Researcher: A site that mixes greasy and aromatic side chains with lysines and glutamines poses a chemical problem: a binder must cover the nonpolar surface without stranding polar groups away from water. Here that site lies on helices of a STAS/SEC14 domain-containing protein from Flammeovirgaceae.

The target sequence is: MLENLNTLKSNPNYKISRERKSNIIIMEFIGDISDEIYKEIWITSANLANEYHANKFILDQTGIGKVNFKSRSWAVLIFFPSLKKRLGTNVAGAVITSKQLIHKSGVQYLMQAFKKFTGYQVNISPSYQEAIEWLGSFD

The starting design, a 64-residue minibinder, is: SPNERALEAVLEHAKTFKEIVEEYDPGNTDGIQYLSNVIATITAALDSGNEKIIAATLKHPREQ

The two are predicted to dock like this:
Amino acid sequence: MLENLNTLKSNPNYKISRERKSNIIIMEFIGDISDEIYKEIWITSANLANEYHANKFILDQTGIGKVNFKSRSWAVLIFFPSLKKRLGTNVAGAVITSKQLIHKSGVQYLMQAFKKFTGYQVNISPSYQEAIEWLGSFD
Amino acid sequence: SPNERALEAVLEHAKTFKEIVEEYDPGNTDGIQYLSNVIATITAALDSGNEKIIAATLKHPREQ
Repeated sequence: MLENLNTLKSNPNYKISRERKSNIIIMEFIGDISDEIYKEIWITSANLANEYHANKFILDQTGIGKVNFKSRSWAVLIFFPSLKKRLGTNVAGAVITSKQLIHKSGVQYLMQAFKKFTGYQVNISPSYQEAIEWLGSFD
Repeated sequence: SPNERALEAVLEHAKTFKEIVEEYDPGNTDGIQYLSNVIATITAALDSGNEKIIAATLKHPREQ
């Protein structure tokens, strides 16, 4: 799993990597994330997905801190609707979160909005291994 | 106009997202109010018919 990872971009608040074997873009969210960095994570990940012709994503939120509702609203209202034009329709995303974070209501509404506005396949996975396995079912 | 059609799409998305938040996070009264304000701002911009206001609102749906 770790043997096939290329770090594409990172800073204290995020790490975007590519899993080379399955061609998965991995978005790791780290700590409290400002409005500007939140947009940067999404836009950069979509651009890298286009560059590598990737249609599979892992969103690792296990280390995520505070993200303002304004930032989440930008993603839902502006960015997610644009994804079909950017990436097409054959896209899947696995969200990795902790049991503690599952009870945060923000995760639930964001997943529902993502599904609604993109039509993409989305699932919560407890680990990187299970996320990669599930994403492989869309080959 | 293209900006008017784009802003109309954002309005529809904002209404849908507000319904989603109300269903899955009803205690998020600040978030729901934020979306109500976004909807009101976009509606007023569209009702104005003013292209400058519509374009500005499309760029910043609540803060411009």

How do the two meet?

Modeller: All structures and binding outcomes here come from computation, with no measurement behind them. The binder's first helix lies across the target, with F17 among the target's F69, S73, V76, L77, Y109, A113 and F117. Binder residues V10, H13, A14, T16, I20, V21 and Y24 line the same face, D25 follows in a loop, and Y34 and L35 contribute from the second helix. Each step tests a mutation against the template, meaning the best design so far.

Researcher: The first step is E19K, in the binder's first helix. What happens?

Modeller: Computed binding stays about level. Neither the glutamate nor the lysine keeps up any contact with the target, which probably explains why reversing the charge matters so little. Elsewhere, the binder's R62 comes near the target's similarly charged K39, with no evident net cost. The starting design remains the template.

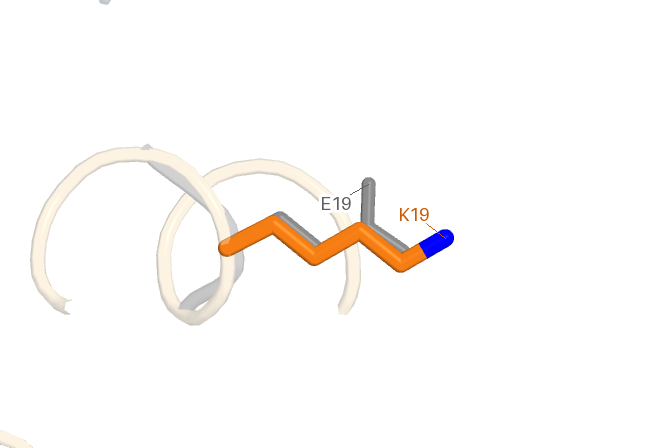
E19K is shown with no target residue near enough to draw, in close-up colours of gray for the old side chain, orange for the new and blue for any target residues. The close-ups each come from a single predicted structure, whose polar contacts are dashed; some don't hold up in repeat predictions, and the text doesn't count them.

Researcher: What about D25L, in the loop after that helix?

Modeller: Computed binding goes down sharply. The aspartate hydrogen-bonds to the target's S105 and rests against both S105 and Y109. Leucine, which has no polar group on its side chain, retains only Y109, and the binder's V21 loses its own contact with that tyrosine. The loop may need a small polar residue to sit properly here. D25 stays.

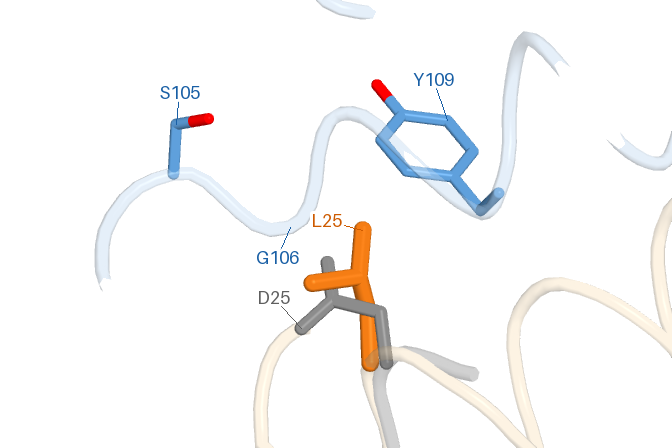
D25L is shown with the target's S105, G106 and Y109.

Researcher: And H13R, in the first helix?

Modeller: This mutation is predicted to boost binding. Histidine lies against the target's P81 and F117. Arginine keeps both, extends to L77 and donates a hydrogen bond to that residue's backbone. Its long hydrocarbon stem can cover nonpolar surface while its tip finds a polar partner, and either could account for the gain. H13R joins the template.

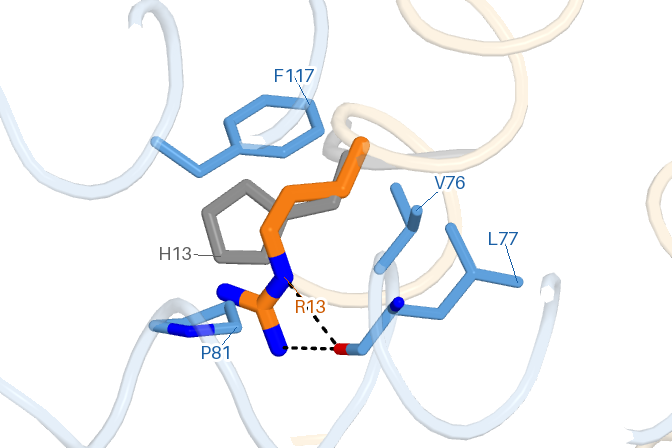
H13R is shown beside the target's V76, L77, P81 and F117.

Researcher: How does D25F compare with that template?

Modeller: Computed binding goes down. In this template the aspartate's only persistent partner is the target's Y109, whereas phenylalanine meets S105, G106 and Y109. The wider contact brings no benefit, and the lost S105 hydrogen bond cannot be the explanation, since this template already lacks it. With both leucine and phenylalanine faring worse, I infer that the loop prefers aspartate's polarity or shape. We keep D25.

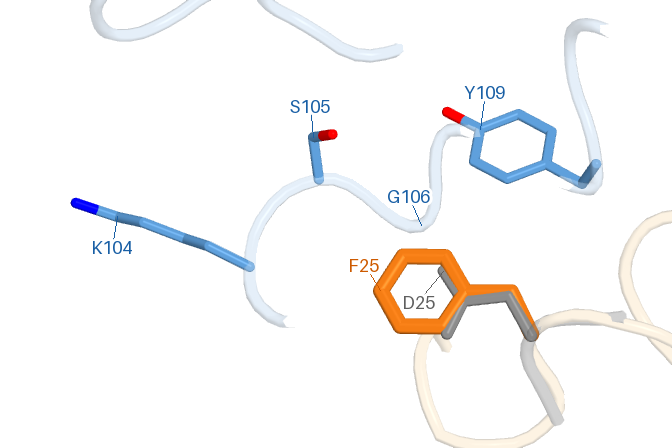
D25F is shown with the target's K104, S105, G106 and Y109.

Researcher: What does F17H do, midway along the first helix?

Modeller: It is predicted to diminish binding greatly. Phenylalanine spans the target's F69, S73, V76, L77, Y109 and A113, while histidine reaches just F69, S73 and V76. A smaller, more polar ring probably leaves this mostly hydrophobic hollow underfilled, and its nitrogens are costly to remove from water without hydrogen-bond partners. F17 is retained.

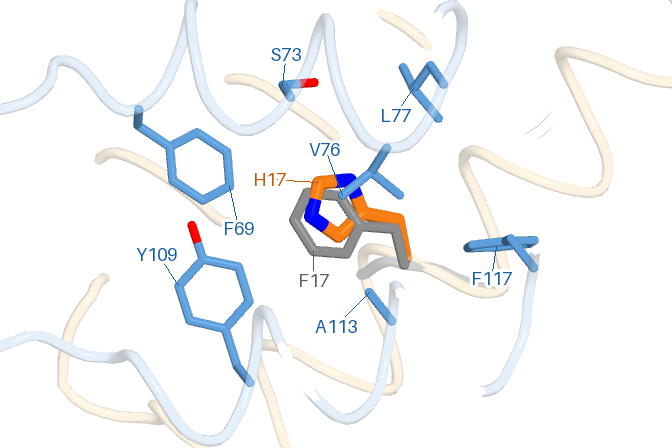
F17H is shown among the target's F69, S73, V76, L77, Y109, A113 and F117.

Researcher: Suppose we return to position 13 with R13N?

Modeller: Down goes computed binding. Asparagine still meets the target's F117, but it gives up L77, P81 and the backbone hydrogen bond. Its amide can donate hydrogen bonds, yet it appears too short to reach the partner that arginine uses. Because the nonpolar contacts and the bond disappear together, this step cannot tell us which matters more. The template keeps R13.

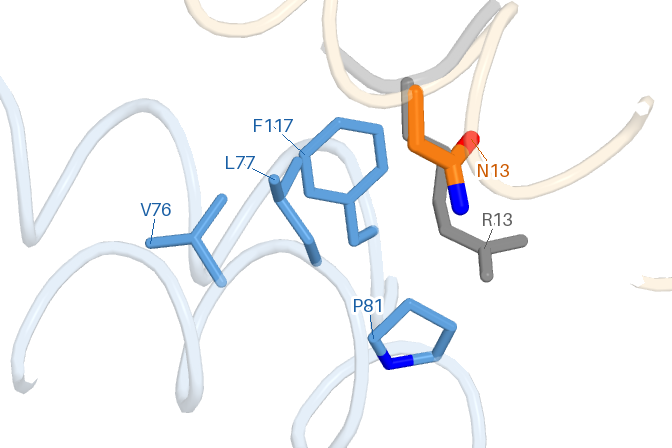
R13N is shown with the target's V76, L77, P81 and F117.

Researcher: What comes of P61Y, in the third helix near the binder's tail?

Modeller: Computed binding goes up. Proline has no lasting contact with the target, and tyrosine only grazes W74 and I78. The clearer changes are next door: the binder's R62 gains a backbone hydrogen bond with the target's W74 and settles against I78, while the binder's E63 gains a backbone hydrogen bond with the target's K39. Proline restricts the chain and lacks a backbone NH, so replacing it may let the tail adopt a shape that fits the target. Whether tyrosine in particular is needed is untested. The template now carries H13R and P61Y.

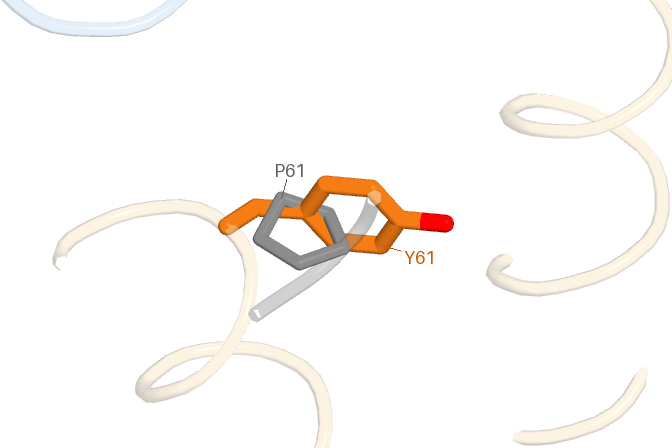
P61Y is shown with no target residue close enough to be drawn.

Researcher: And R13Y on that background?

Modeller: Predicted binding hardly moves. Tyrosine covers the target's L77, P81 and F117 as arginine does, but without the hydrogen bond to L77's backbone, and the binder's V10 gains contact with the target's I78. Histidine and asparagine both fall short of L77, so reaching across this whole patch seems more important than the particular bond. With no clear gain, R13 stays.

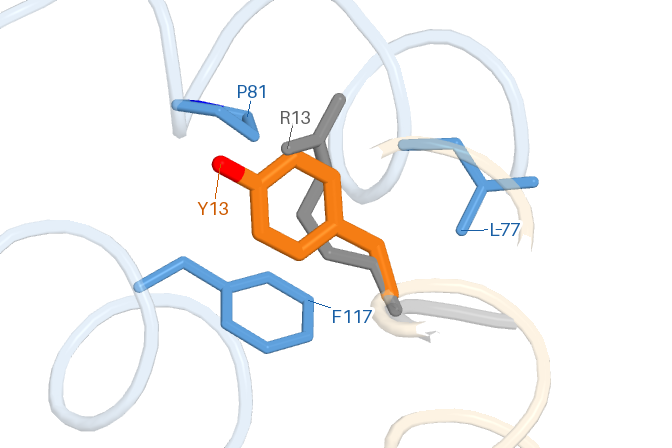
R13Y is shown against the target's L77, P81 and F117.

Researcher: How does V21Y fare, toward the end of the first helix?

Modeller: A large drop in binding is predicted. Valine and tyrosine both touch the target's F69 and Y109, so the bigger ring finds no new partner. Meanwhile the binder's F17, one helical turn away, loses contact with the target's S73. A rigid ring may crowd the space by those target aromatics and shift the helix, though the contacts alone say little about why the loss is so large. V21 is kept.

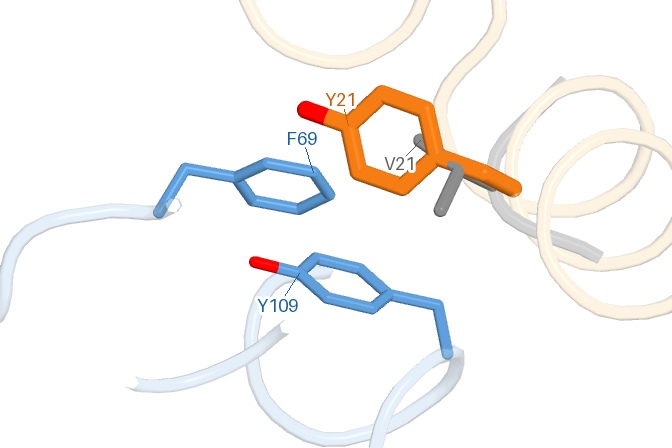
V21Y is shown with the target's F69 and Y109.

Researcher: What about T16I, also in the first helix?

Modeller: Computed binding is essentially unchanged. Threonine and isoleucine each lie against the target's K116 and F117. Both branch close to the backbone and can offer carbon to the lysine's stem and the phenyl ring. The hydroxyl seems dispensable and the extra hydrophobic bulk unrewarded, so the template keeps T16.

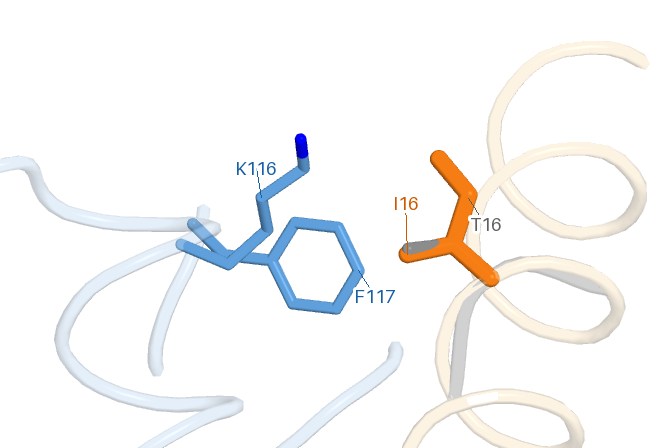
T16I is shown beside the target's K116 and F117.

Researcher: In the second helix, what does L35I do?

Modeller: It leaves predicted binding much as it is. Leucine sits firmly against the target's F69, whereas isoleucine only brushes F69, S73 and L77. The binder's F17 also loses the target's L77, and the backbone hydrogen bond between binder R62 and target W74 disappears. The contacts don't explain why those losses cost so little, although the swap does preserve size and hydrophobicity. L35 remains.

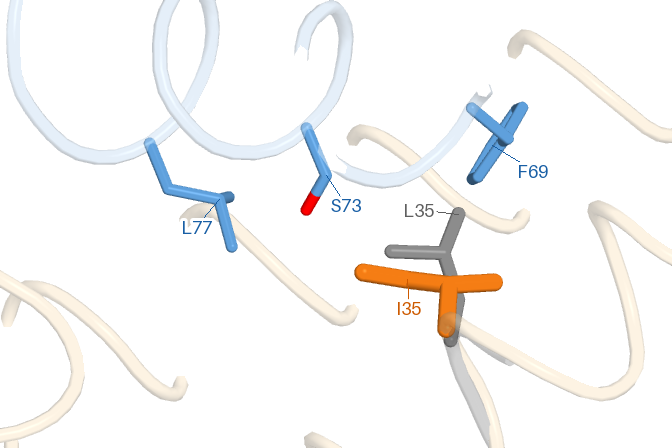
L35I is shown with the target's F69, S73 and L77.

Researcher: And N50S, in the loop before the third helix?

Modeller: There is no appreciable change in computed binding. Neither asparagine nor serine engages the target, and exchanging small polar residues away from the interface would be expected to do little. The binder's V10 makes fuller contact with the target's I78, without evident benefit. The mutation is not carried forward.

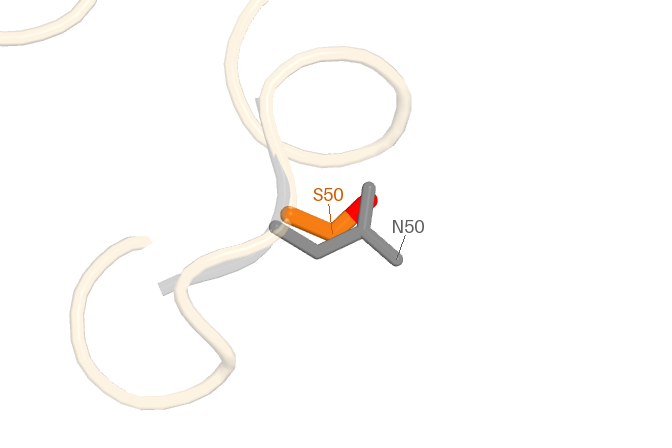
N50S is shown with no target residue within drawing range.

Researcher: What happens with Y24M, at the end of the first helix?

Modeller: Computed binding holds steady. Methionine lies along the target's Q108, Y109 and Q112, just as tyrosine does, and the binder's V10 again closes on the target's I78. A long, flexible side chain apparently covers this edge of the site about as well as a ring, so neither aromaticity nor the hydroxyl looks essential. Y24 stays in the template.

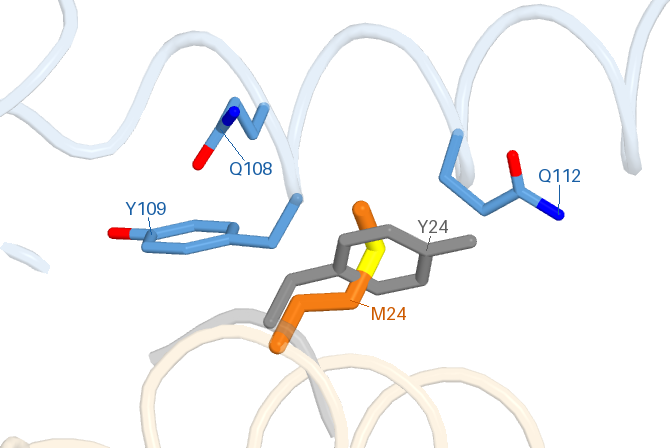
Y24M is shown against the target's Q108, Y109 and Q112.

Researcher: How about F17W?

Modeller: Tryptophan is predicted to diminish binding. It keeps all of phenylalanine's partners, adds the target's L110 and hydrogen-bonds to S73, while the binder's D25 gains a hydrogen bond to the target's Y109. However, binder Y24 loses target Q108, and binder Y34 loses target S73. The larger ring may win its own contacts by pushing neighbours out of place. With histidine also faring worse, phenylalanine looks like the closest match in size and polarity, and it stays.

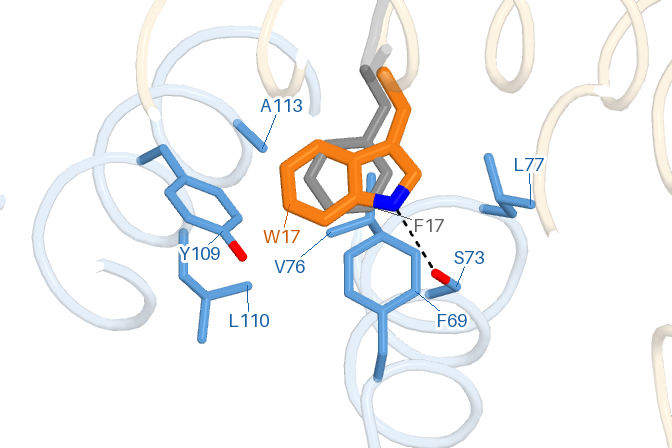
F17W is shown among the target's F69, S73, V76, L77, Y109, L110 and A113.

Researcher: One turn further along, what does I20Q give?

Modeller: Computed binding goes down. Isoleucine rests against the target's Y109, Q112 and A113, and glutamine keeps Q112 and A113 but lets go of Y109. Its amide forms no compensating hydrogen bond, even with a target glutamine beside it. The position probably needs a nonpolar surface against the tyrosine ring, so I20 is retained.

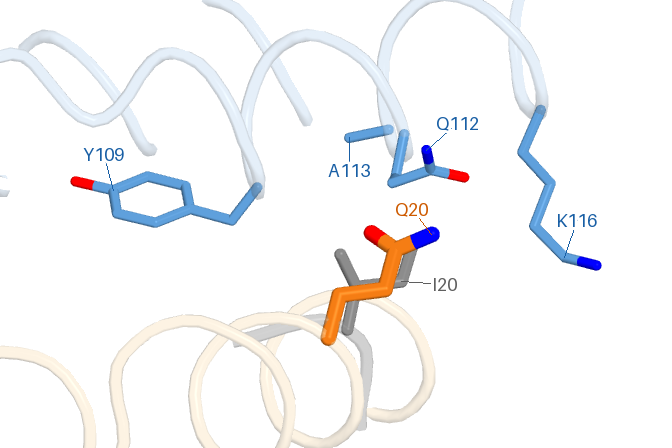
I20Q is shown with the target's Y109, Q112, A113 and K116.

Researcher: What about V10W, earlier in the first helix?

Modeller: Computed binding goes down steeply. Valine only skims the target's L77 and I78, and tryptophan presses more fully on both. But the tail contacts that came with P61Y vanish: binder R62 loses target I78 and its backbone hydrogen bond with W74, and binder E63 loses its backbone hydrogen bond with target K39. Tryptophan probably competes with the tail for the space around I78. V10 stays.

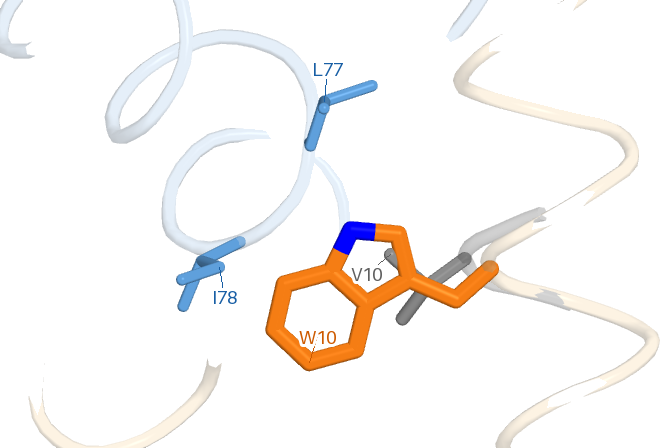
V10W is shown beside the target's L77 and I78.

Researcher: And V21M?

Modeller: Predicted binding is about the same. Methionine preserves valine's contacts with the target's F69 and Y109, though the binder's Y24 slips off the target's Q108. Unlike tyrosine, methionine is slender and can bend to fit, which suggests that this position accepts extra length more readily than a bulky ring. The template keeps V21.

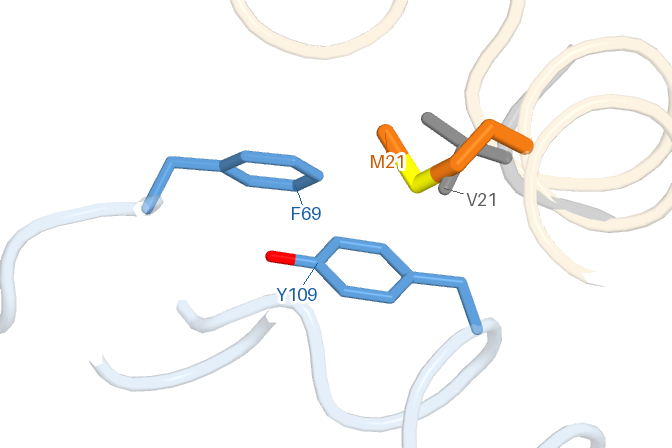
V21M is shown with the target's F69 and Y109.

Researcher: Which design comes out best overall?

Modeller: The one carrying H13R and P61Y. Its computed binding is far above that of the starting design, and its interface is predicted with confidence.

Its sequence is: SPNERALEAVLERAKTFKEIVEEYDPGNTDGIQYLSNVIATITAALDSGNEKIIAATLKHYREQ

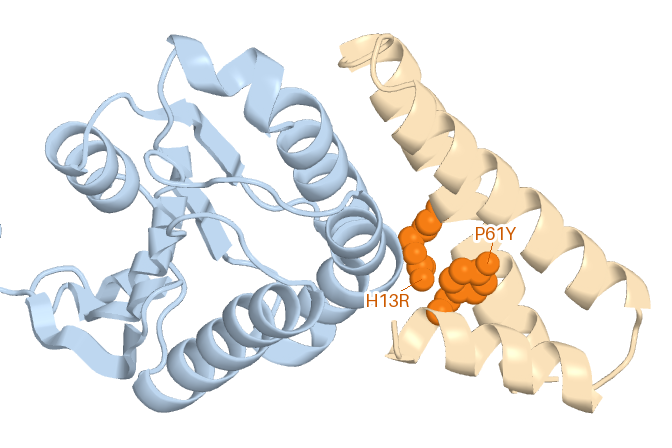
The final complex is shown with the target in pale blue, the binder in pale orange and the side chains that differ from the start as orange spheres.

Researcher: So what does this target want from a binder?

Modeller: The predictions favor a helix with a closely fitted hydrophobic face. At its centre are phenylalanine at binder position 17, a nonpolar residue such as isoleucine at 20, and valine or methionine at 21, together covering the target's surface around F69 and Y109. Binder position 13 does best with a long side chain, arginine or tyrosine, that spans the target's L77, P81 and F117. Aspartate suits the binder's loop at 25, and tyrosine in place of proline at 61 appears to let the tail reach the target's K39, W74 and I78. Binder positions 16, 24 and 35 tolerate the substitutions tried, as do 19 and 50 away from the interface.

The predictions weigh against the polar replacements tried at binder positions 17 and 20, a short side chain at 13, and leucine or phenylalanine at 25. They also disfavor oversized rings at 10, 17 and 21, where added bulk seems to cost neighbouring residues their contacts.